Biochemist: A phenylalanine sits among the arginines of this site, touching two binder helices. It belongs to our target, a DNA-binding MarR family transcriptional regulator from Actinomycetes.

The target sequence is MAAKNLAAGPALIRAATAVTEHYERISSGLGLTMQQARLLFILHRRPTNMLGLGSALRLTKSTMTGVVARMESAGLVERVPDAADRRNFVVTPTDHGIKVAAEFERQLRTEVRRMLQVLDASERETLGVLLTAVIAGQDG

The starting 80-residue minibinder is DDDSSSSSSSLFILFMFIYFLLLDLIEQPVDDNEPSVSNESLLRALRNLREAFRRHFGSGPGVDAVYEWFDELAERIRAR

Here is the predicted structure of the unmutated complex.
Amino acid sequence: MAAKNLAAGPALIRAATAVTEHYERISSGLGLTMQQARLLFILHRRPTNMLGLGSALRLTKSTMTGVVARMESAGLVERVPDAADRRNFVVTPTDHGIKVAAEFERQLRTEVRRMLQVLDASERETLGVLLTAVIAGQDG
Amino acid sequence: DDDSSSSSSSLFILFMFIYFLLLDLIEQPVDDNEPSVSNESLLRALRNLREAFRRHFGSGPGVDAVYEWFDELAERIRAR
Repeated sequence: MAAKNLAAGPALIRAATAVTEHYERISSGLGLTMQQARLLFILHRRPTNMLGLGSALRLTKSTMTGVVARMESAGLVERVPDAADRRNFVVTPTDHGIKVAAEFERQLRTEVRRMLQVLDASERETLGVLLTAVIAGQDG
Repeated sequence: DDDSSSSSSSLFILFMFIYFLLLDLIEQPVDDNEPSVSNESLLRALRNLREAFRRHFGSGPGVDAVYEWFDELAERIRAR
């Protein structure tokens, strides 16, 4: 396929790659791995137990435990045993973790806006409708 | 050997991208020269995003925060 006039499938792959590269660059600039950025982004809205975080990130419990331990050592989060499940923990961002998460969100939102600024509002609306239909498997 | 983890990470990033696309649309100032974005269209897109997220990540404590993001955005759209 020609690079300039990509079919929808290859064009989508390239766009997803670009978004991922922005996510990775922003994470790295804040001293976060991509998984730490995802976790912190989820957590700054509400504390979440360890099992739920593993499910949300599609990670094993052992991998999840390692990621959280490294984030705790970095002062981003703290763990409190879950009263409802004594073998689990509620993970809560620290004040520093909240600040880092807010900056990650701000930079990511700015980058999304920059990527899409070549489109007007109607075109961005259409893109949102089409992308959500594709990911949902619906003819929206 | 991390194909499924990589695919899951890419999909989550795509959901975040779409979420912020929709958020940006409702946070844009009303411009005299631009047509307003349809609330019905935005709510339909958000419903599709929510359903796609549910199918891939399920429900439960770890993902409830994301559903709260979707619900908060829906309320903001309705208040427009």

Structural biologist: That is target Phe41. Every structure and outcome here is a model's prediction, untested by experiment. Replacements are always in the binder, and the residues they touch are the target's. Each round is compared with the baseline, the best design so far.

Biochemist: Round one tries Ser8→Asp, Phe12→His and Glu27→Asp in helix 1. Ser8 grazes Arg38, Phe12 rests against Arg38 and Ile42, and Glu27 pairs with Arg109.

Structural biologist: Predicted affinity decreases sharply, and no reliable pose emerges. Histidine may be too polar for Ile42, and aspartate too short to reach Arg109.

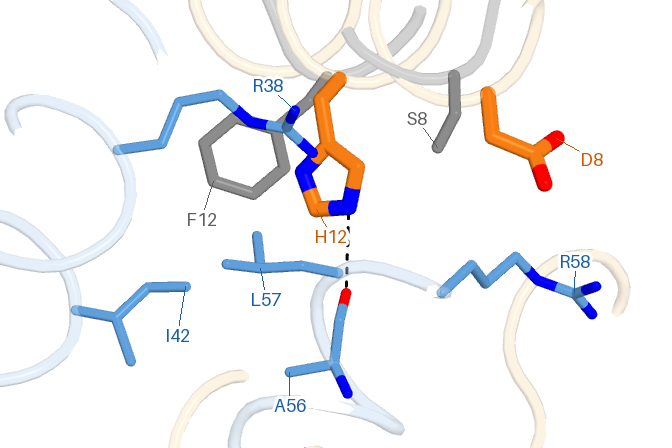
Phe12→His and Ser8→Asp near target Arg38, Ile42 and Arg58, with old side chains gray, new ones orange and target residues blue. In every panel, a dashed line is a polar contact in that particular model; the text goes by what most predictions agree on, which may be fewer bonds.

Biochemist: What about Phe20→Val, Leu25→Ala and Arg54→Gln? Phe20 lies against Phe41, Leu108 and Val112, Leu25 meets Arg124 and Glu125, and Arg54 has no steady partner.

Structural biologist: They are expected to hurt, and the binder's placement becomes uncertain. Shrinking two hydrophobic side chains probably leaves gaps.

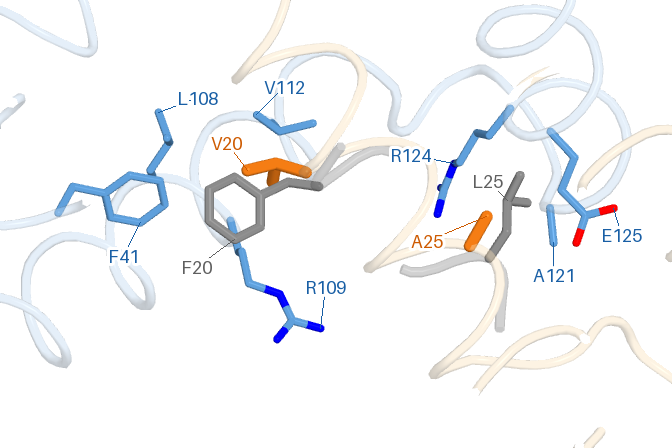
Phe20→Val and Leu25→Ala beside target Phe41, Val112 and Arg124.

Biochemist: Next come Ser9→Leu, Phe15→His and Phe57→His. Ser9 hydrogen-bonds to Arg38, Phe15 contacts Ile135, and Phe57 brushes Ala56 and Arg58.

Structural biologist: A large predicted gain makes this the baseline. Leu9 nestles against Met34, Gln35 and Arg38, while binder Ser8 now hydrogen-bonds to Arg38. His57 meets Leu57, and His15 only skims Ile135. Leucine may bury more nonpolar surface without costing Arg38 its polar partner, though the three replacements share the credit.

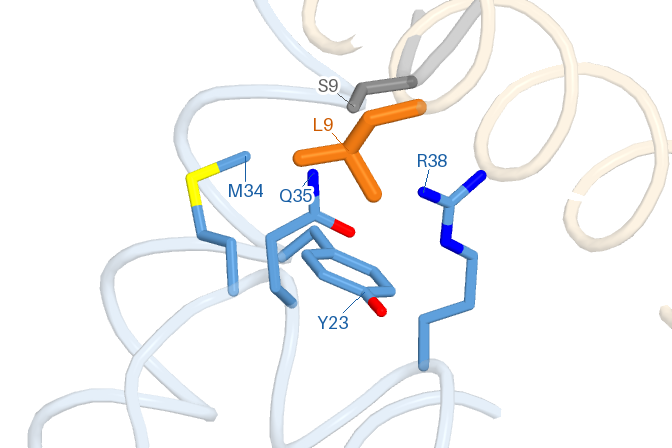
Ser9→Leu among target Met34, Gln35 and Arg38.

Biochemist: And Asp1→Ser, Ala45→Ser and Asn48→Arg? Asp1 hydrogen-bonds to Thr63. In helix 2, Ala45 and Asn48 touch Thr132, and Asn48 also reaches Ala136.

Structural biologist: The set is predicted to weaken binding greatly. Ser1 loses the hydrogen bond, Ser45 makes only glancing contact, and Arg48 moves to Ala133. Added polarity and bulk may disturb the close fit between helices.

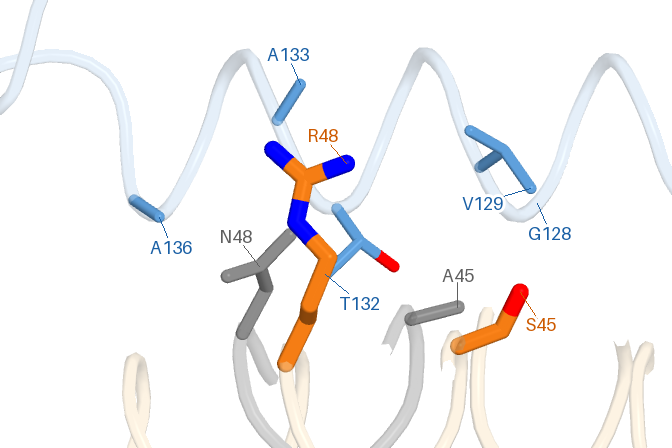
Asn48→Arg and Ala45→Ser facing target Thr132, Ala133 and Ala136.

Biochemist: Now Leu25→Ile, Pro61→Arg and Asp64→Ala. Leu25 lies along Arg124 and Glu125, loop residue Pro61 grazes Thr48, and Asp64 in helix 3 pairs with Arg46.

Structural biologist: Predicted affinity increases, and all three are kept. Ile25 and Arg61 retain the old partners, while Ala64 gives up the salt bridge. The benefit may be indirect, since binder Leu22 now reaches Gly128 and binder Val37 gains a backbone hydrogen bond to Glu125.

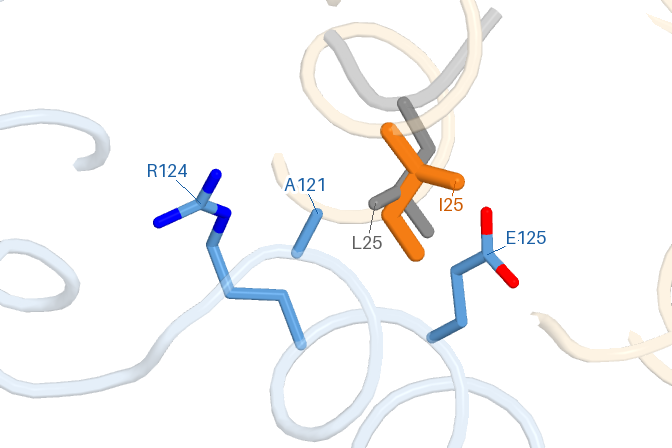
Leu25→Ile beside target Arg124 and Glu125.

Biochemist: What of Leu9→Ser, His57→Phe and Ala64→Asp? Leu9 covers Met34, Gln35 and Arg38, His57 contacts Leu57, and Ala64 brushes Arg46.

Structural biologist: That is a large predicted loss, with no dependable pose. These reversions undo parts of both gains, so their effects cannot be separated.

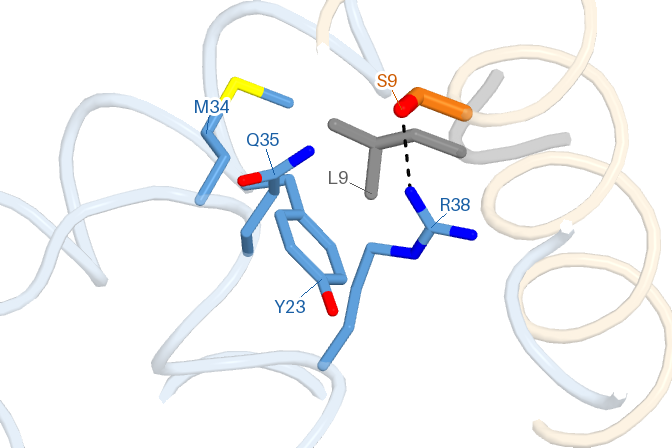
Leu9→Ser near target Met34, Gln35 and Arg38.

Biochemist: From the same baseline come Leu9→Gln, Asn48→His, Ala64→Asp and Ala65→Thr. Asn48 touches Thr132 and Ala136, and Ala65 touches Arg45.

Structural biologist: Together they are expected to hurt badly. Gln9 loses Gln35, His48 adds Ala133, Thr65 turns to Ile42, and Asp64 finds no steady partner. Binder Ser8 also loses a hydrogen bond to Arg38. A polar residue at position 9 may unsettle that corner.

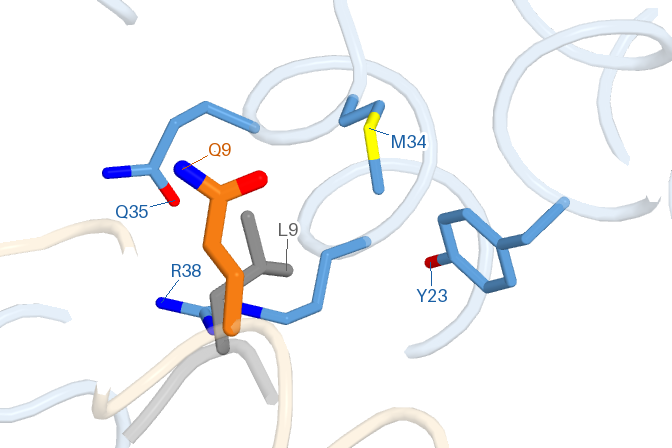
Leu9→Gln with target Met34, Gln35 and Arg38.

Biochemist: Take Asp1→Ala, Ser8→Thr, Leu14→Ala and Ile18→Leu. Ser8 hydrogen-bonds to Arg38 and the Leu57 backbone, and Ile18 meets Leu131 and Ile135. Asp1 grazes Thr60, and Leu14 grazes Ile135.

Structural biologist: Predicted affinity decreases steeply. Yet Thr8 keeps its hydrogen bonds, Leu18 adds Thr132, and the alanines shed only faint contacts. The contacts do not explain so large a drop.

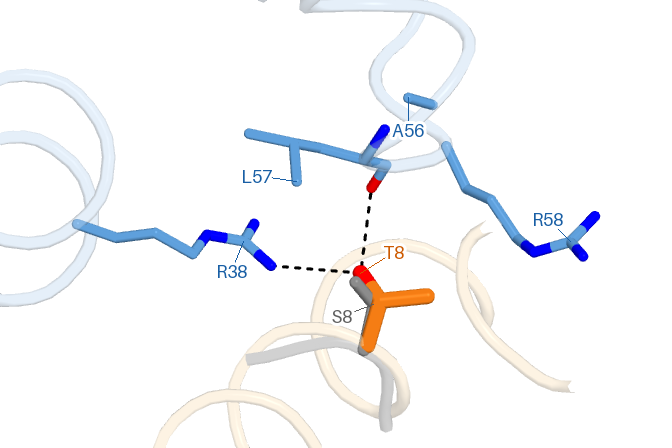
Ser8→Thr beside target Arg38, Leu57 and Arg58.

Biochemist: How about Gln28→Asn, Arg61→Pro and Val63→Tyr, all in loops? Gln28 skims Arg124, Arg61 skims Thr48, and Val63 rests on Ala56.

Structural biologist: Predicted binding is essentially unchanged, so the baseline stands. Asn28 and Pro61 remain peripheral. Tyr63 reaches Ile42 and hydrogen-bonds to Arg38, but binder Ser8 loses its bond to the Leu57 backbone, perhaps offsetting that.

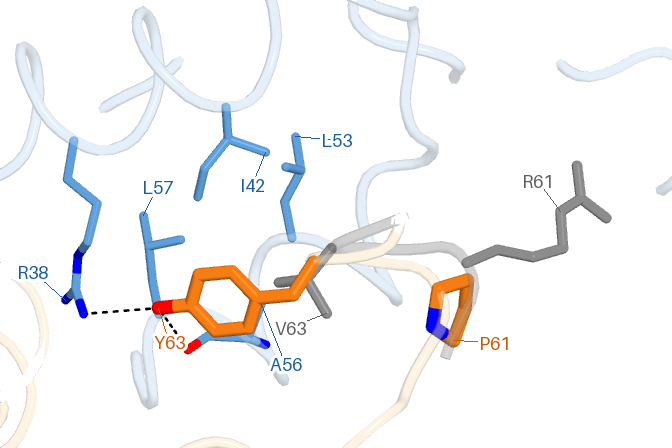
Val63→Tyr and Arg61→Pro with target Arg38, Ile42 and Ala56.

Biochemist: Then Asp1→Glu, Ser8→Arg and Phe20→Pro. Asp1 is marginal, Ser8 bonds to Arg38, and Phe20 spans the patch from Phe41 to Val112.

Structural biologist: These are predicted to weaken binding severely, and no trustworthy pose remains. Proline probably disrupts helix 1 while removing the ring, and Arg8 would bring positive charge toward Arg38 and Arg58.

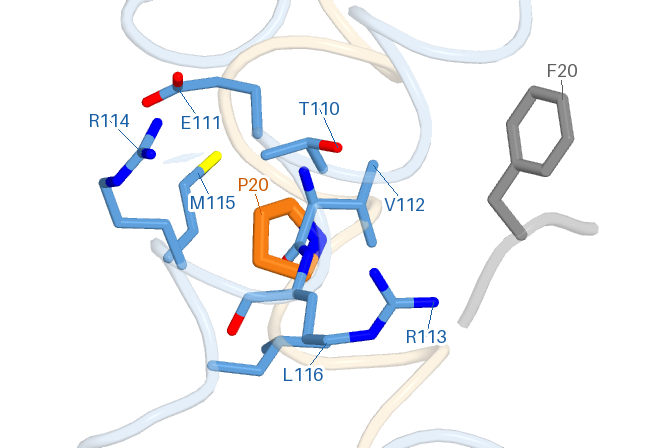
Phe20→Pro, with the variant laid onto the earlier pose, near target Val112, Arg113 and Leu116.

Biochemist: Consider Ser5→Asn, Leu9→Met, Asp24→Tyr and Ser36→Leu. Ser5 brushes Leu9's partners Gln35 and Arg38, Asp24 forms salt bridges with Arg113 and Arg124, and Ser36 grazes Glu125.

Structural biologist: The predicted loss is large, and the binder shifts. Tyr24 lands by Phe41, Glu105 and Arg109, while the other three lack steady contacts. The aspartate's charge may have helped hold helix 1 in register.

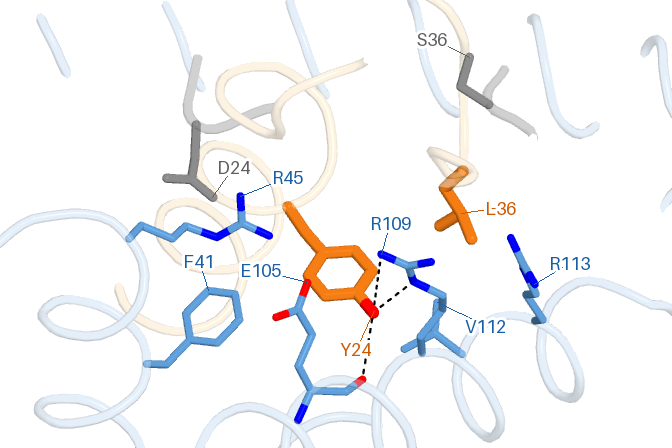
Asp24→Tyr and Ser36→Leu, with the old binder laid onto the new pose, near target Phe41, Arg109 and Arg113.

Biochemist: What happens with Val30→Pro, Gly62→Ala, Ala65→Gly and Val66→Ile? Val30 has no steady partner, Gly62 skims Leu53 and its surroundings, Ala65 touches Arg45, and Val66 grazes Ile42.

Structural biologist: They are expected to help and become the baseline. Pro30 meets Ala121 and Glu125, Ala62 settles on Leu53, and Ile66 reaches Phe41 and Ile42, though Gly65 loosens contact with Arg45. Binder Glu27 gains a salt bridge to Arg113, and binder Ser36 a hydrogen bond to Glu125. Small additions of nonpolar surface plausibly fill spare room.

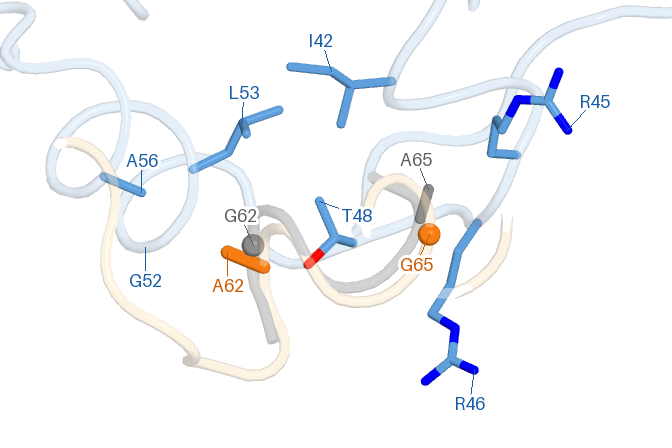
Gly62→Ala and Ala65→Gly near target Arg45, Arg46 and Leu53.

Biochemist: Next are Ser36→Ile, Leu49→Tyr, Arg55→Val and Val63→Glu. Ser36 bonds to Glu125, and Arg55 to the backbone of Ile135 and Ala136. Leu49 brushes Thr132 and Ile135, and Val63 brushes Leu53 and Ala56.

Structural biologist: Predicted affinity decreases greatly, and the pose moves. Tyr49 presses against Thr132 and Ile135 and Glu63 skims Ala56, but Ile36 and Val55 lose contact. Their side chains cannot hydrogen-bond, which may be the cost.

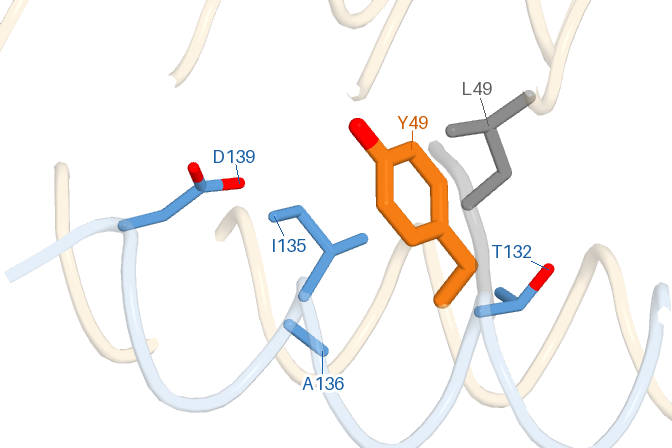
Leu49→Tyr facing target Thr132, Ile135 and Ala136.

Biochemist: And Ile13→Tyr, Phe17→Glu and Glu68→Asn? Ile13 lies against Val19, Thr20 and Tyr23, Phe17 against Val19, Val112 and Met115, and Glu68 pairs with Arg46.

Structural biologist: They are expected to hurt greatly, and the model cannot place the binder with confidence. Burying a charge among Phe17's hydrophobic partners is a likely cause, alongside possible crowding by Tyr13 and removal of Glu68's charge.

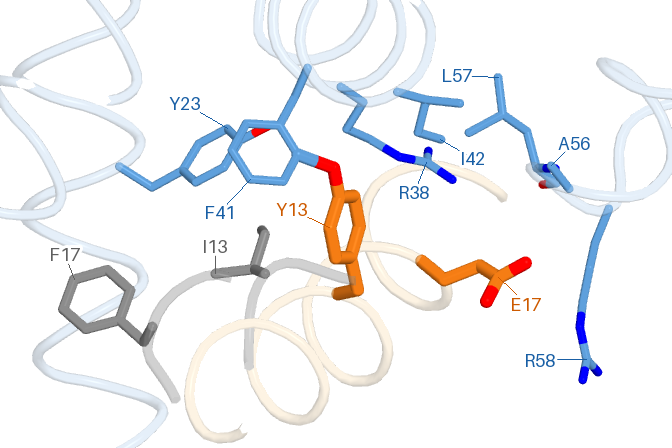
Ile13→Tyr and Phe17→Glu, shown with target Tyr23, Arg38 and Phe41.

Biochemist: Now Leu9→Ser with Ile18→Phe and Arg61→Ser. Leu9 still covers Met34, Gln35 and Arg38, Ile18 touches Ile135, and Arg61 sits near the like-charged Arg46.

Structural biologist: The result is a heavy predicted loss. Ser61 removes that repulsion and Phe18 adds Leu131, but Ser9 trades its packing for a hydrogen bond to Arg38. That again suggests nonpolar contact matters at position 9.

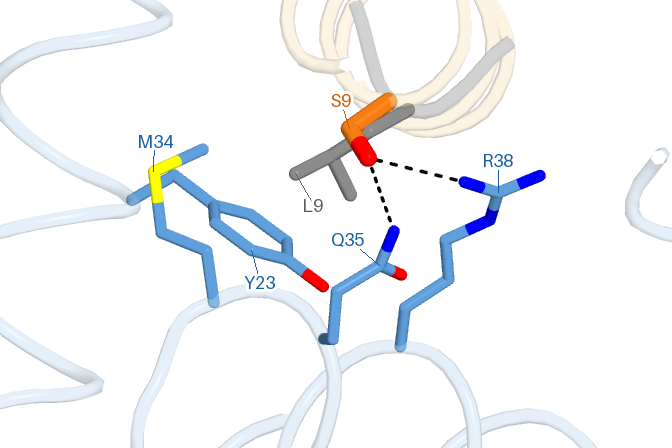
Leu9→Ser beside target Met34, Gln35 and Arg38.

Biochemist: What about Leu9→Ile, Phe20→Met and Ala62→Val? Leu9 has those same partners, Phe20 contacts Glu105, Leu108, Arg109 and Val112, and Ala62 touches Leu53.

Structural biologist: This combination is predicted to weaken binding. Ile9 keeps its partners, Met20 swaps Glu105 for Phe41, and Val62 spreads to Thr48, Gly52 and Ala56. Binder Ser8 and Gln28 lose backbone hydrogen bonds, so shape may matter as well as hydrophobicity.

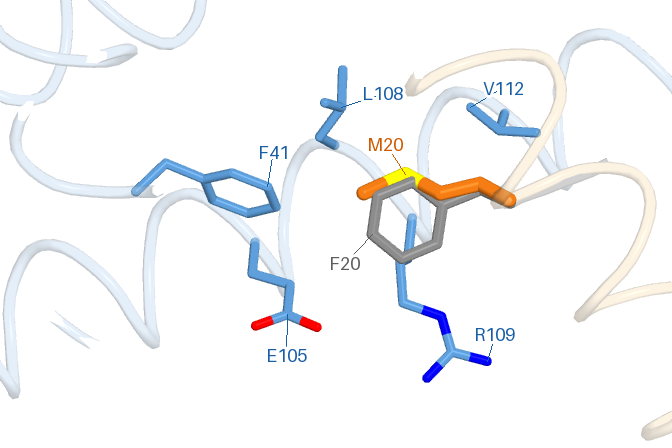
Phe20→Met among target Phe41, Leu108, Arg109 and Val112.

Biochemist: Take Phe12→Tyr, Leu21→Met and Ile25→Leu. Phe12 rests on Arg38 and Ile42, Leu21 on Leu116, Leu127 and Gly128, and Ile25 on Arg124 and Glu125.

Structural biologist: Predicted affinity decreases. Tyr12 loses Ile42, Met21 loses Gly128, and Leu25 keeps its partners. Binder Ser8 sheds hydrogen bonds too, perhaps because the more polar ring nearby sits differently.

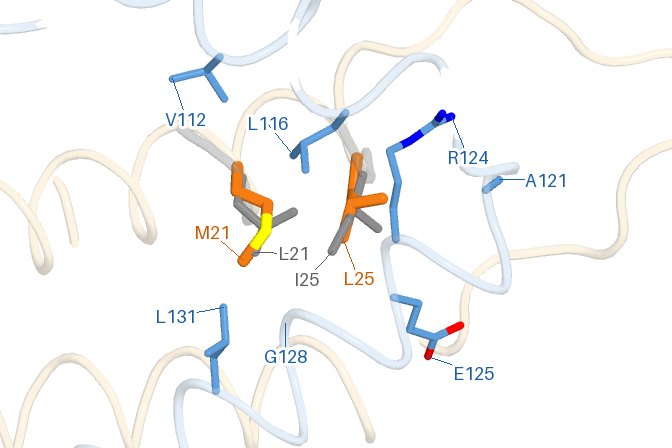
Leu21→Met and Ile25→Leu near target Leu116, Arg124 and Gly128.

Biochemist: And Asp2→Pro, Asp3→Gln and Leu21→Phe? Neither aspartate has a steady partner, and Leu21 fits against Leu116, Leu127 and Gly128.

Structural biologist: It is a predicted loss. Pro2 and Gln3 stay free, while Phe21 adds Arg124 and Leu131. Binder Asp24 and Gln28 both lose their bonds to Arg124, suggesting the ring fits less neatly than leucine, though removing negative charge could also matter.

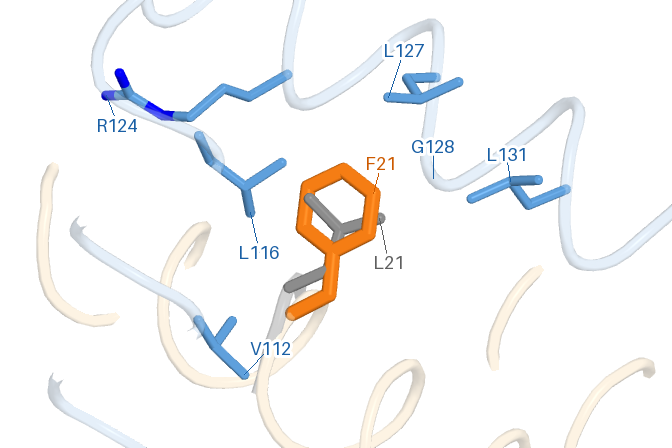
Leu21→Phe among target Leu116, Arg124, Leu127 and Leu131.

Biochemist: How do Met16→Gln, Phe17→Tyr, Leu49→Arg and His57→Arg fare? Met16 contacts Phe41, Phe104 and Leu108, and Phe17 contacts Val19, Val112 and Met115. Leu49 grazes Ile135, and His57 touches Leu57.

Structural biologist: They are expected to hurt severely, leaving no credible pose. Polar groups at positions 16 and 17 probably suit their oily surroundings poorly, and added arginines may be unwelcome at an arginine-rich site.

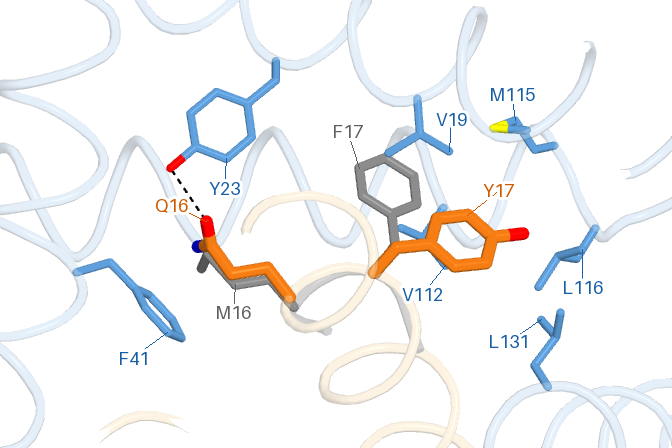
Phe17→Tyr and Met16→Gln near target Val19, Phe41, Val112 and Met115.

Biochemist: Which design comes out best overall?

Structural biologist: The one combining rounds three, five and twelve, with a confidently modelled interface and a large predicted gain over the start.

Its sequence is DDDSSSSSLSLFILHMFIYFLLLDIIEQPPDDNEPSVSNESLLRALRNLREAFRRHHGSGRAVAGIYEWFDELAERIRAR

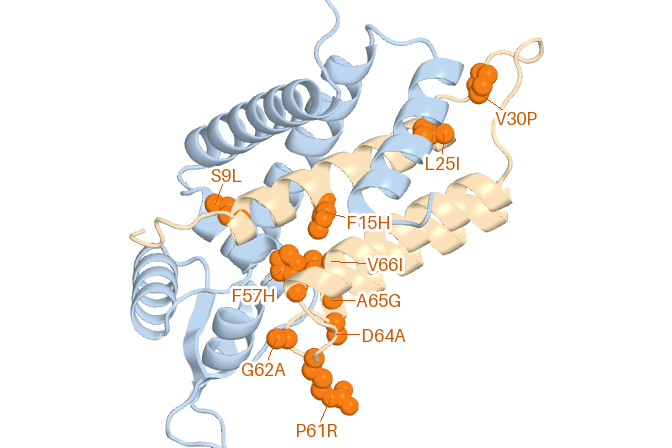
The final complex, with the target pale blue, the binder pale orange and side chains that differ from the start as orange spheres.

Biochemist: So what does this target want from a binder?

Structural biologist: Replacements came in groups, so individual preferences are inferences. The predictions favor a hydrophobic face on binder helix 1: leucine at 9 and 21, phenylalanine at 12, 17 and 20, isoleucine at 13 and 25, and methionine at 16. Around it they favor polar binder residues, with Ser8 bonding to target Arg38, Asp24 and Glu27 pairing with target Arg109, Arg113 and Arg124, and Ser36 and Arg55 supplying hydrogen bonds. Elsewhere on the binder they favor compact Ala45 and Asn48 against target Thr132, and modest nonpolar packing from Pro30, Ala62 and Ile66. They disfavor polar groups or proline in the hydrophobic face, loss of the acids facing the target's arginines, and extra bulk that adds contacts at the expense of neighbouring polar bonds.